# Side-chain changes at the interface between an antibody Fv and ribosomal protein uL29

## The target surface

The binder covered a mostly helical surface of bacterial large ribosomal subunit protein uL29, where phenylalanine, methionine and leucine side chains lay among lysines and arginines, beside a short stretch of loop.

Target sequence: MRKDEFLNEIRDFDIDALRARNRELKMELMKLRFRKSFDTGFKEGWRLSQLRKDIARVQTVINEKLREGDNKRD

Starting antibody Fv: VH: QVQLQESGPGLVKPSQTLSLSCTVSGGSISSSEHVLSWIRQYPGKGLEWIGYITNSGKTNYNPSLKSRITISQHTSENQFSLKLNSVTVADTAVYYCARNVFDEEYGQLLDIWGQGTMVTVSS VL: QSVLTQPPSASGSPGQSVTISCTGTSSEIGEDNAVSWYQHHPGKAPKLIISEDDIRPSGVPDRFSGSKSGNTASLTVSGLQAEDEAEYYCSSVADSRTIVFGGGTKLTVL

Backbone model:
């Protein structure tokens, strides 16, 4: 797992980049759910779990930046 | 752009085989995998999924109907079909064909439904 | 099993809000079983109103909203209007790769 590396990377993103990353991760999660539903060879349950975790991490950083309020210098 | 239309007999006698076709028309949807389903609704009742066929030809059926169902793909005719054997009055319903797709914005959905065709099983 | 559980009926007055529940097993409505909601007026094909638990497709009024918690999905219709009188069905794809529907809820606008 690369939790620390992932968090360090996204904490340098501004709010617009975080929202774009969130949308990309959610789209990928929906793609994998579709494959899980209809592909009998689907074996990527671990990636579903990882995407859910990464989305939660992005949301956490978004909330941190919104609470700070004064991060508009970027 | 993609449209679905059911066709087949409106009346079938008990013990016979119900045969329906669904014709697919419209432009290509190259960015999505698709799954083609049959769904029915009994008069005054809810929706029941019958089965689907994937673009690779793999099928999956409702376990309660599995022994009586055959869903087939007829790619050269832009059609897929349902055969339901040994029908009874309980098989009287509106039959829909529908497409299940992945959409990048809306995810997994049954986005396109045919208009439905009423099938009555009666002597 | 396989049929998702919905209340058979619901009602509200114009302008009020109504919530319709949809409960399944963990293999029917879990974190990775996307729930869809369909509106069905008699004589027409069902119309998608919510996908992926809470996403509203283009053209669906924002007074429709969806949510999911545990093994229960919910559809909320706020600001009820007469045209909302219809049957509402939830649906998902179970871990068995079968498509399942709820029994349907008849929504009456009083």
């Amino acid at each position: 797992m690369r939790k620390d590396e992932f968090l360090n990377e996204i904490r340098d993103f501004d709010i617009d980049a975080l929202r774009a990353r969130n949308r990309e991760l959610k789209m990928e999660l929906m793609k994998l759910r579709f494959r899980k539903s209809f592909d009998t060879g689907f074996k990527e349950g671990w990636r579903l779990s990882q995407l859910r975790k990464d989305i939660a991490r992005v949301q956490t950083v978004i909330n941190e930046k919104l609470r700070e309020g004064d991060n508009k210098r970027d | 752009q993609v449209q679905l239309q059911e066709s087949g007999p409106g009346l079938v006698k008990p013990s016979q085989t119900l045969s329906l076709s669904c014709t697919v028309s419209g432009g290509s949807i190259s960015s999505s995998e698709h799954v083609l389903s049959w769904i029915r609704q009994y008069p005054g009742k809810g929706l029941e999924w019958i089965g689907y066929i994937t673009n690779s030809g793999k099928t999956n059926y409702n376990p309660s109907l599995k022994s009586r169902i055959t869903i087939s793909q007829h790619t050269s005719e832009n059609q897929f079909s349902l055969k339901l054997n040994s029908v009874t009055v309980a098989d009287t319903a509106v039959y829909y064909c529908a497409r299940n797709v992945f959409d990048e914005e809306y995810g997994q959905l049954l986005d396109i439904w045919g208009q439905g065709t009423m099938v009555t099983v009666s002597s | 099993q396989s049929v998702l559980t919905q209340p058979p009926s619901a009602s509200g007055s114009p302008g009020q809000s109504v919530t319709i529940s949809c409960t399944g097993t963990s293999s029917e409505i879990g974190e990775d079983n996307a729930v869809s909601w369909y509106q069905h007026h008699p004589g027409k094909a069902p119309k998608l109103i919510i996908s992926e638990d809470d996403i509203r497709p283009s053209g669906v009024p924002d007074r429709f909203s969806g949510s999911k918690s545990g093994n229960t999905a919910s559809l909320t219709v706020s600001g009820l209007q007469a045209e909302d009188e219809a049957e509402y069905y939830c649906s998902s794809v179970a871990d068995s790769r079968t498509i399942v529907f709820g029994g349907g809820t008849k929504l009456t606008v009083l």

All structures were computed, and each outcome is a prediction drawn from a modelled interface rather than a measurement. Binder residues are marked heavy or light and numbered sequentially along each chain; unmarked residues belong to the target. Each candidate was compared with the template, the best design up to that point.

## The target's phenylalanines and the heavy-chain loops

The first candidate combined heavy V35I/N100L with light E31R and ranked higher than the starting design. Both heavy positions had touched F38, and their new aliphatic side chains also reached F34. Light R31 kept the backbone hydrogen bond to R33 and the packing against R52, but replaced a salt bridge to R52 with a pairing of like charges. Better coverage of the phenylalanines may have outweighed any repulsion, although no change was isolated. This candidate became the template.

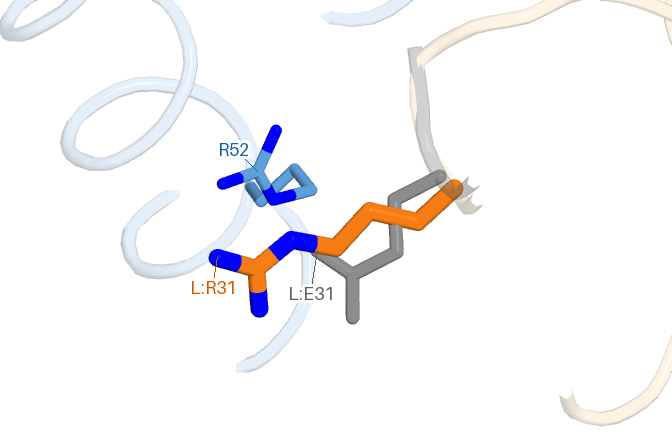
Light E31R beside target R52, with the old side chain in gray, the new one in orange and the target in blue. Each close-up shows one of several predicted models, with close polar atoms joined by dashes; the text counts only contacts that most of the models share.

With heavy V101T/F102Y and light D95I, computed binding went down sharply. Heavy position 101 only grazed F34 in either form, while heavy Y102 retained M30, K31 and F34 and added a hydrogen bond to the K31 backbone. Light I95 gave up the salt bridge to K36. Elsewhere, heavy I35 and heavy L100 lost F34, and light D32 lost its salt bridge to R33, so the cost may have been spread across the interface.

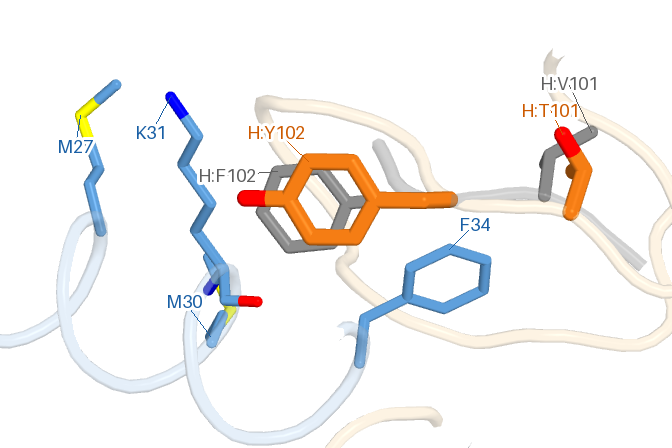
Heavy V101T/F102Y with target M27, M30, K31 and F34.

Heavy Q108N underperformed in silico by a wide margin. Glutamine and asparagine both rested against F34, so the contacts did not explain the result. Asparagine is one methylene shorter, and its amide may have been less well placed.

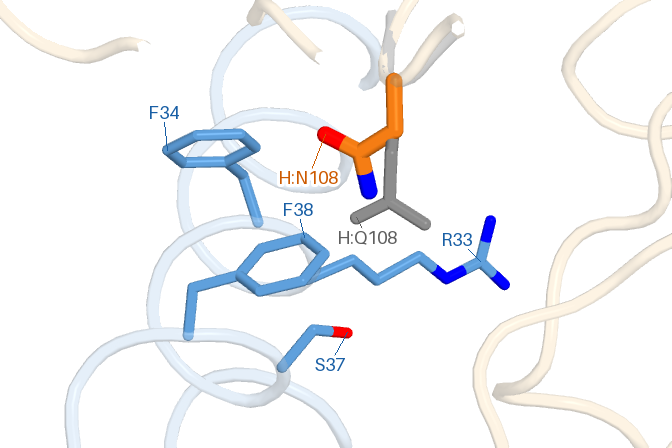
Heavy Q108N among target R33, F34, S37 and F38.

Heavy S31D/I35V/F102P was predicted to impair binding. Heavy position 31 had no stable contact before or after, and heavy V35 still touched F34 and F38. The proline kept M30 and F34 but lost K31, which heavy E104 picked up, and the salt bridge from light D32 to R33 disappeared. Removing the aromatic ring was a plausible cause, though it could not be separated from the other changes.

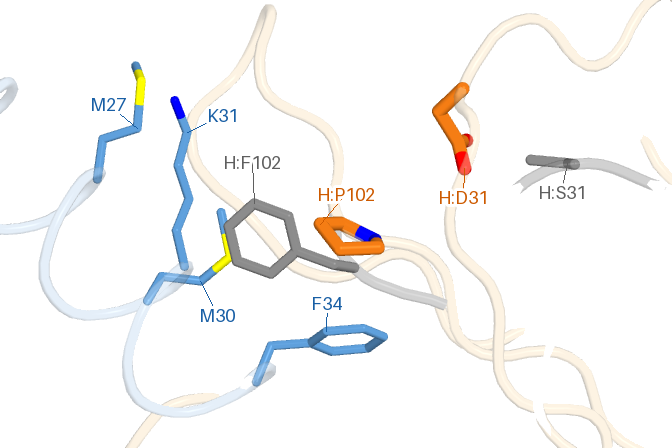
Heavy S31D/F102P with target M27, M30, K31 and F34.

The candidate carrying heavy Y52M/E104L and light V93L ranked far lower. In the template, heavy Y52 and light V93 both lay against F38, the latter also meeting S37, while heavy E104 only brushed M27 and M30. The variant could not be placed reliably on the target, leaving its contacts unknown. Reshaping two neighbours of F38 at once may have spoiled the fit around that ring.

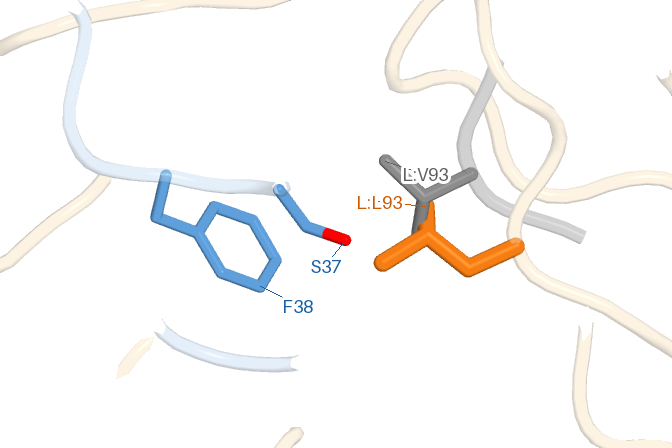
Light V93L next to target S37 and F38.

## The target's arginines and the neighbouring CDR-H3 contact

Heavy G107F with light R31W/E52W was predicted to be very harmful. Heavy G107 had barely reached M30, light R31 had engaged R33 and R52, and light E52 had touched M30 while forming a salt bridge with R33. No dependable binding mode emerged for the variant. Crowding by the large rings and loss of the acidic partner for R33 were both possible causes.

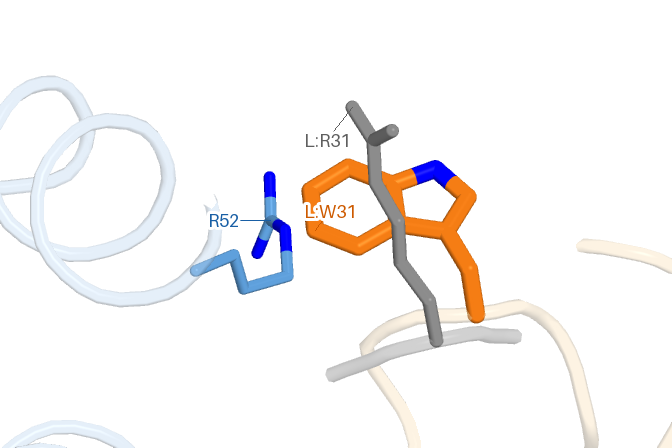
Light R31W near target R52, with the variant laid onto the template's pose.

Light R31D left computed binding about level, and the template was retained. Like arginine, aspartate made the backbone hydrogen bond to R33 and lay against R52. It removed the like-charge pairing but formed no salt bridge, which suggested that charge alone mattered little here.

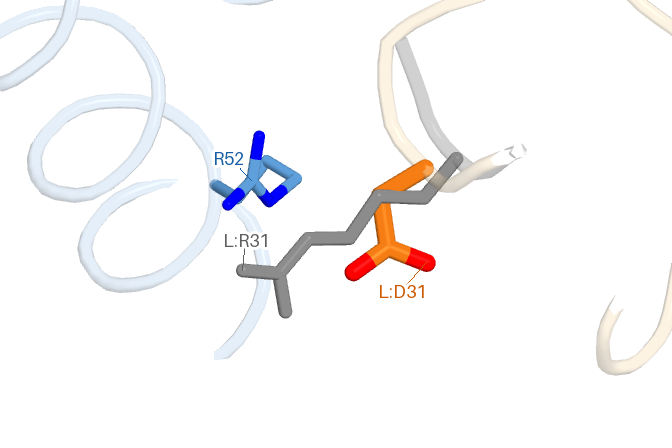
Light R31D beside target R52.

Computed binding went down steeply with heavy F102D. The phenylalanine had lain across M30, K31 and F34, whereas the variant had no trustworthy pose. A short, charged side chain is probably a poor match for a patch made of methionine, an aromatic ring and the hydrocarbon stem of lysine.

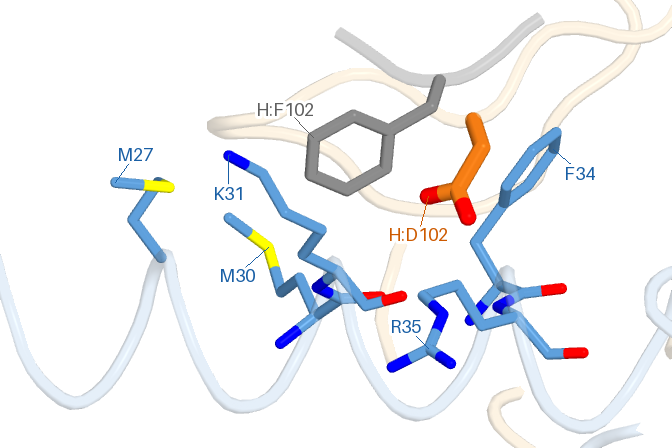
Heavy F102D with target M27, M30, K31, F34 and R35, the variant superimposed on the template's pose.

Heavy F102W ranked far below the template. Tryptophan preserved aromatic character, but its position against M30, K31 and F34 could not be modelled with confidence. The site therefore appeared to select for size and shape as well as hydrophobicity.

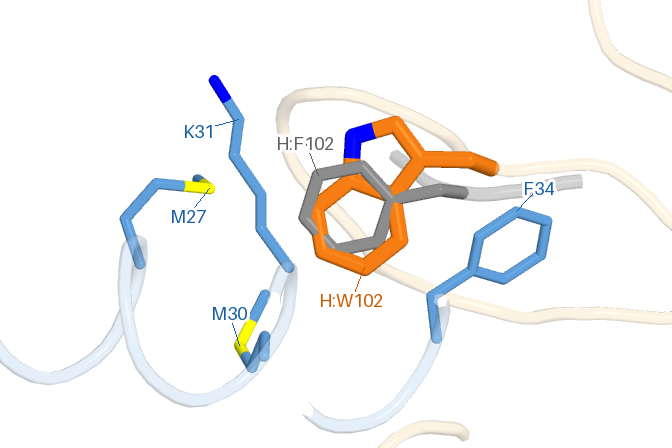
Heavy F102W with target M27, M30, K31 and F34.

## The target loop and the light-chain acidic patch

Light R97S was predicted to be harmless, ranking about even with the template, and was not carried forward. Arginine had hydrogen-bonded to the backbone of K36 and D39 and leaned on S37 and T40. Serine replaced all this with a hydrogen bond to the S37 backbone. A small side chain that still held the target's main chain was apparently enough.

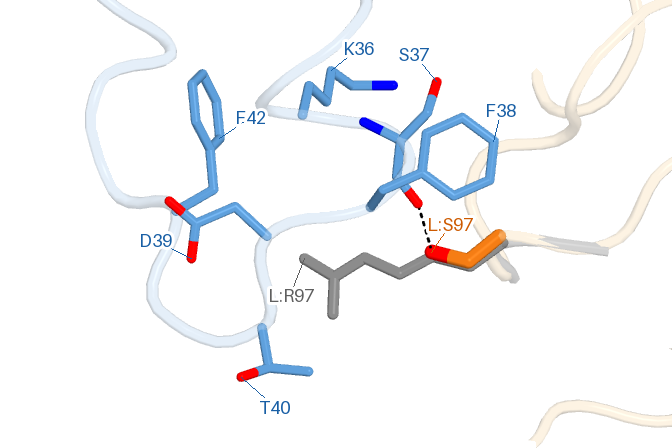
Light R97S with target K36, S37, F38, D39, T40 and F42.

Heavy E104G/Y106V together with light E52L strongly underperformed in silico. The two heavy residues had made only glancing contact around M27 and M30, while light E52 had both touched M30 and paired with R33. The new contacts were too uncertain to assign. Leucine cannot form that salt bridge, and glycine may have loosened CDR-H3, but neither effect was tested alone.

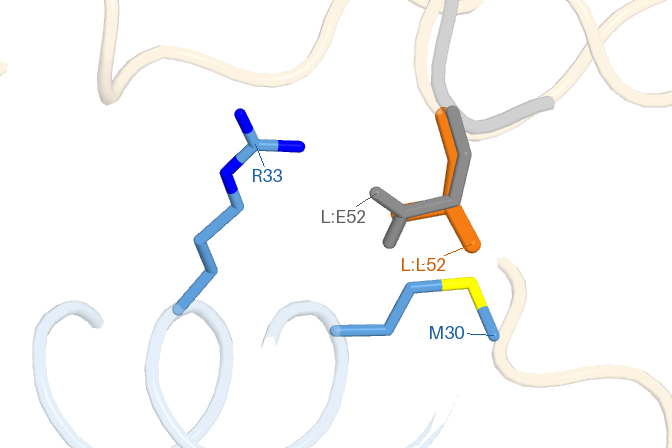
Light E52L near target M30 and R33, with the variant laid onto the template's pose.

Light R97H was predicted to improve binding. Histidine kept the packing against S37 and T40 and the hydrogen bond to the K36 backbone, and bonded to the backbone of S37 in place of D39. In addition, light D32 came to rest on K36 and light D53 formed a salt bridge with R33. The compact polar ring may have let the light chain settle more favorably. The change entered the template.

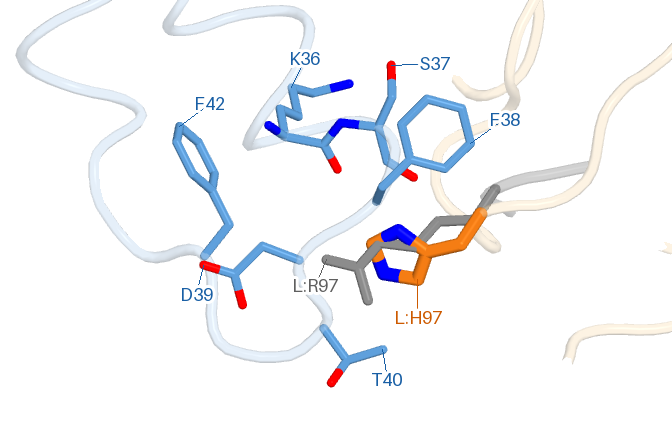
Light R97H with target K36, S37, F38, D39, T40 and F42.

Heavy I35V/Y52F with light D53I sent computed binding far down. Heavy V35 kept F38 but lost F34, heavy F52 still met F38, and light I53 lost the salt bridge to R33 without finding another partner. Hydrogen bonds from heavy Q108 to S37 and from light R31 to R33 also went, as did the contact of heavy E104 with M27. A new salt bridge from heavy K58 to D39 and packing of light I55 on M30 evidently did not compensate. No single change could be blamed.

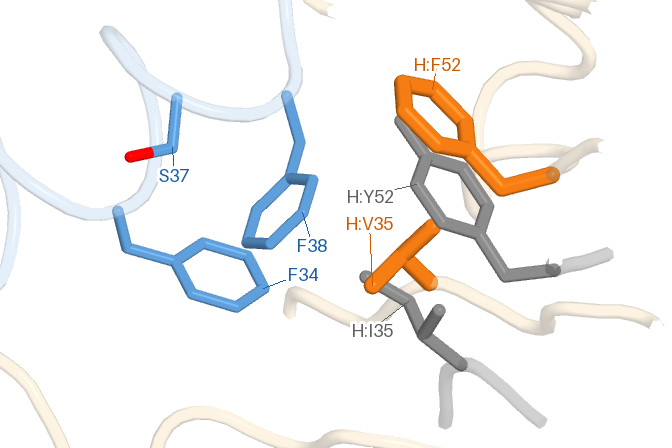
Heavy I35V/Y52F with target F34, S37 and F38.

## CDR-L1 and the surroundings of target K36 and F38

Light R31Y outperformed the template in silico. Tyrosine preserved the backbone hydrogen bond to R33 and the packing on R52, removed the like-charge pairing, and reached L29. Light D32 switched its salt bridge from R52 to K36, and heavy E104 left M27. Because aspartate had removed the positive charge without benefit, the added nonpolar contact seemed the likelier explanation. This candidate became the template.

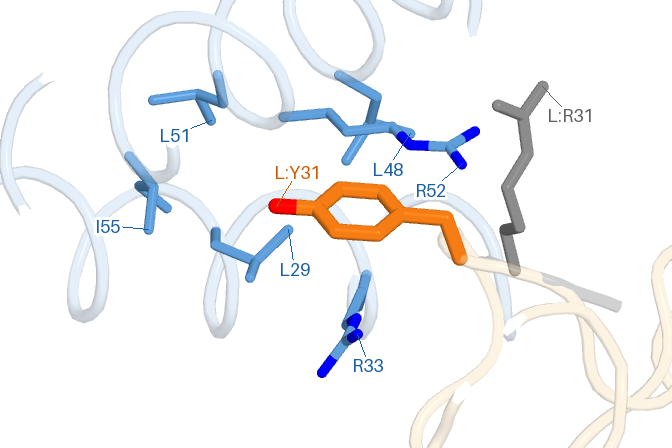
Light R31Y among target L29, R33, L48, L51, R52 and I55.

Heavy Y52R ranked lower. Arginine still touched F38, but heavy I35 lost F34 and light V93 lost F38, while light A34 gained contact with R33. A flexible, charged side chain probably supported the cluster around the phenylalanines less well than a ring did.

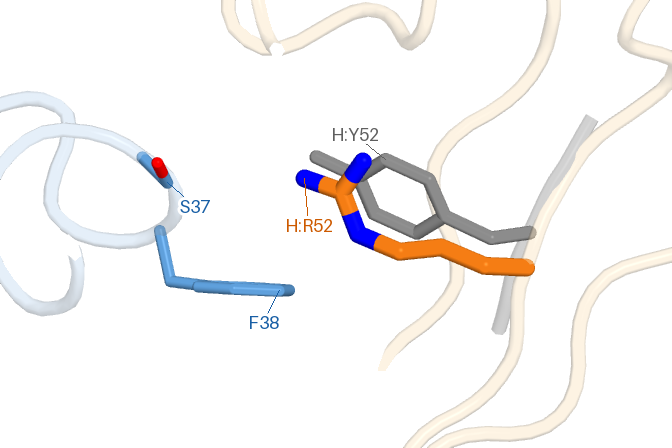
Heavy Y52R beside target S37 and F38.

With light D95N, computed binding was essentially unchanged, and the template kept its aspartate. The salt bridge to K36 dwindled to a marginal contact. That bridge appeared dispensable in this template, perhaps because light D32 also paired with K36.

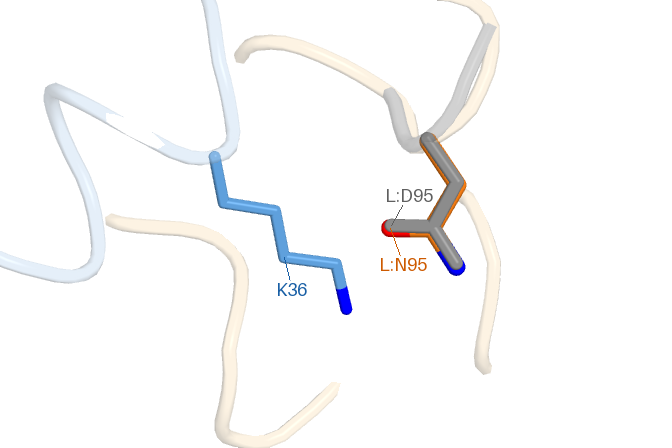
Light D95N beside target K36.

Light H97Y was predicted to impair binding severely. Tyrosine retained contact with S37 but lost T40 and the hydrogen bonds to the K36 and S37 backbone. Arginine, serine and histidine had all bonded to the target's main chain, so the long, rigid phenol was probably unable to place its hydroxyl suitably.

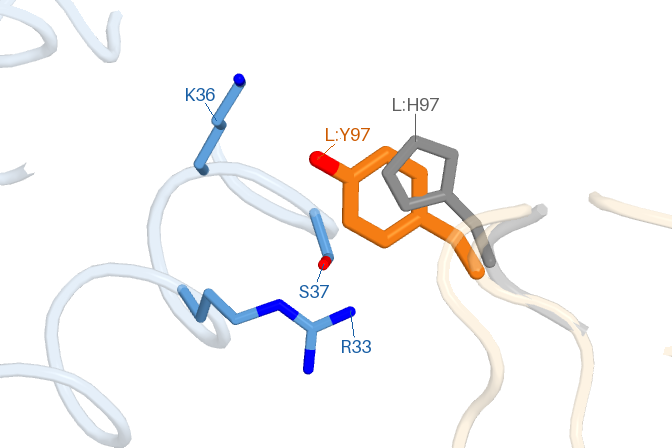
Light H97Y near target R33, K36 and S37, with the old binder laid onto the new pose.

## The interface as a whole

The best design carried heavy V35I/N100L and light E31Y/R97H relative to the start. It ranked far higher than the starting design, and its interface was modelled with confidence.

Final sequence: VH: QVQLQESGPGLVKPSQTLSLSCTVSGGSISSSEHILSWIRQYPGKGLEWIGYITNSGKTNYNPSLKSRITISQHTSENQFSLKLNSVTVADTAVYYCARLVFDEEYGQLLDIWGQGTMVTVSS VL: QSVLTQPPSASGSPGQSVTISCTGTSSEIGYDNAVSWYQHHPGKAPKLIISEDDIRPSGVPDRFSGSKSGNTASLTVSGLQAEDEAEYYCSSVADSHTIVFGGGTKLTVL

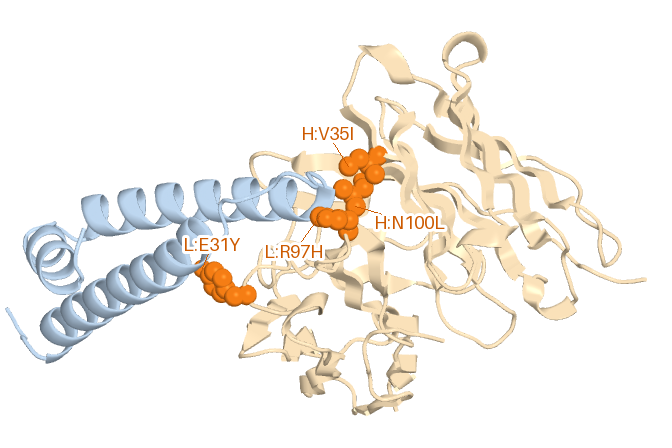
The whole final complex, with the target in pale blue, the binder in pale orange and side chains that differ from the start as orange spheres.

The predictions favored a closely fitted nonpolar centre. Heavy I35, heavy Y52, heavy L100 and light V93 surrounded F38, while heavy F102 covered M30, K31 and F34. Phenylalanine was preferred at heavy 102, and glutamine at heavy 108, where it touched F34 and hydrogen-bonded to S37.

Around that centre, they favored a tyrosine at light 31 that spanned L29 and R52, and a side chain at light 97 that could hydrogen-bond to the target backbone, with histidine the best tried. Acidic residues faced the basic rim: light E52 and light D53 paired with R33, and light D32 and light D95 with K36. The charge at light 95 appeared optional, whereas support for keeping light E52 and light D53 came only from combined changes.

The predictions argued against aspartate or tryptophan at heavy 102, a shorter amide at heavy 108, arginine at heavy 52 and tyrosine at light 97. Even chemically similar replacements could be costly, so side-chain length and shape appeared to matter as much as chemical class on this surface.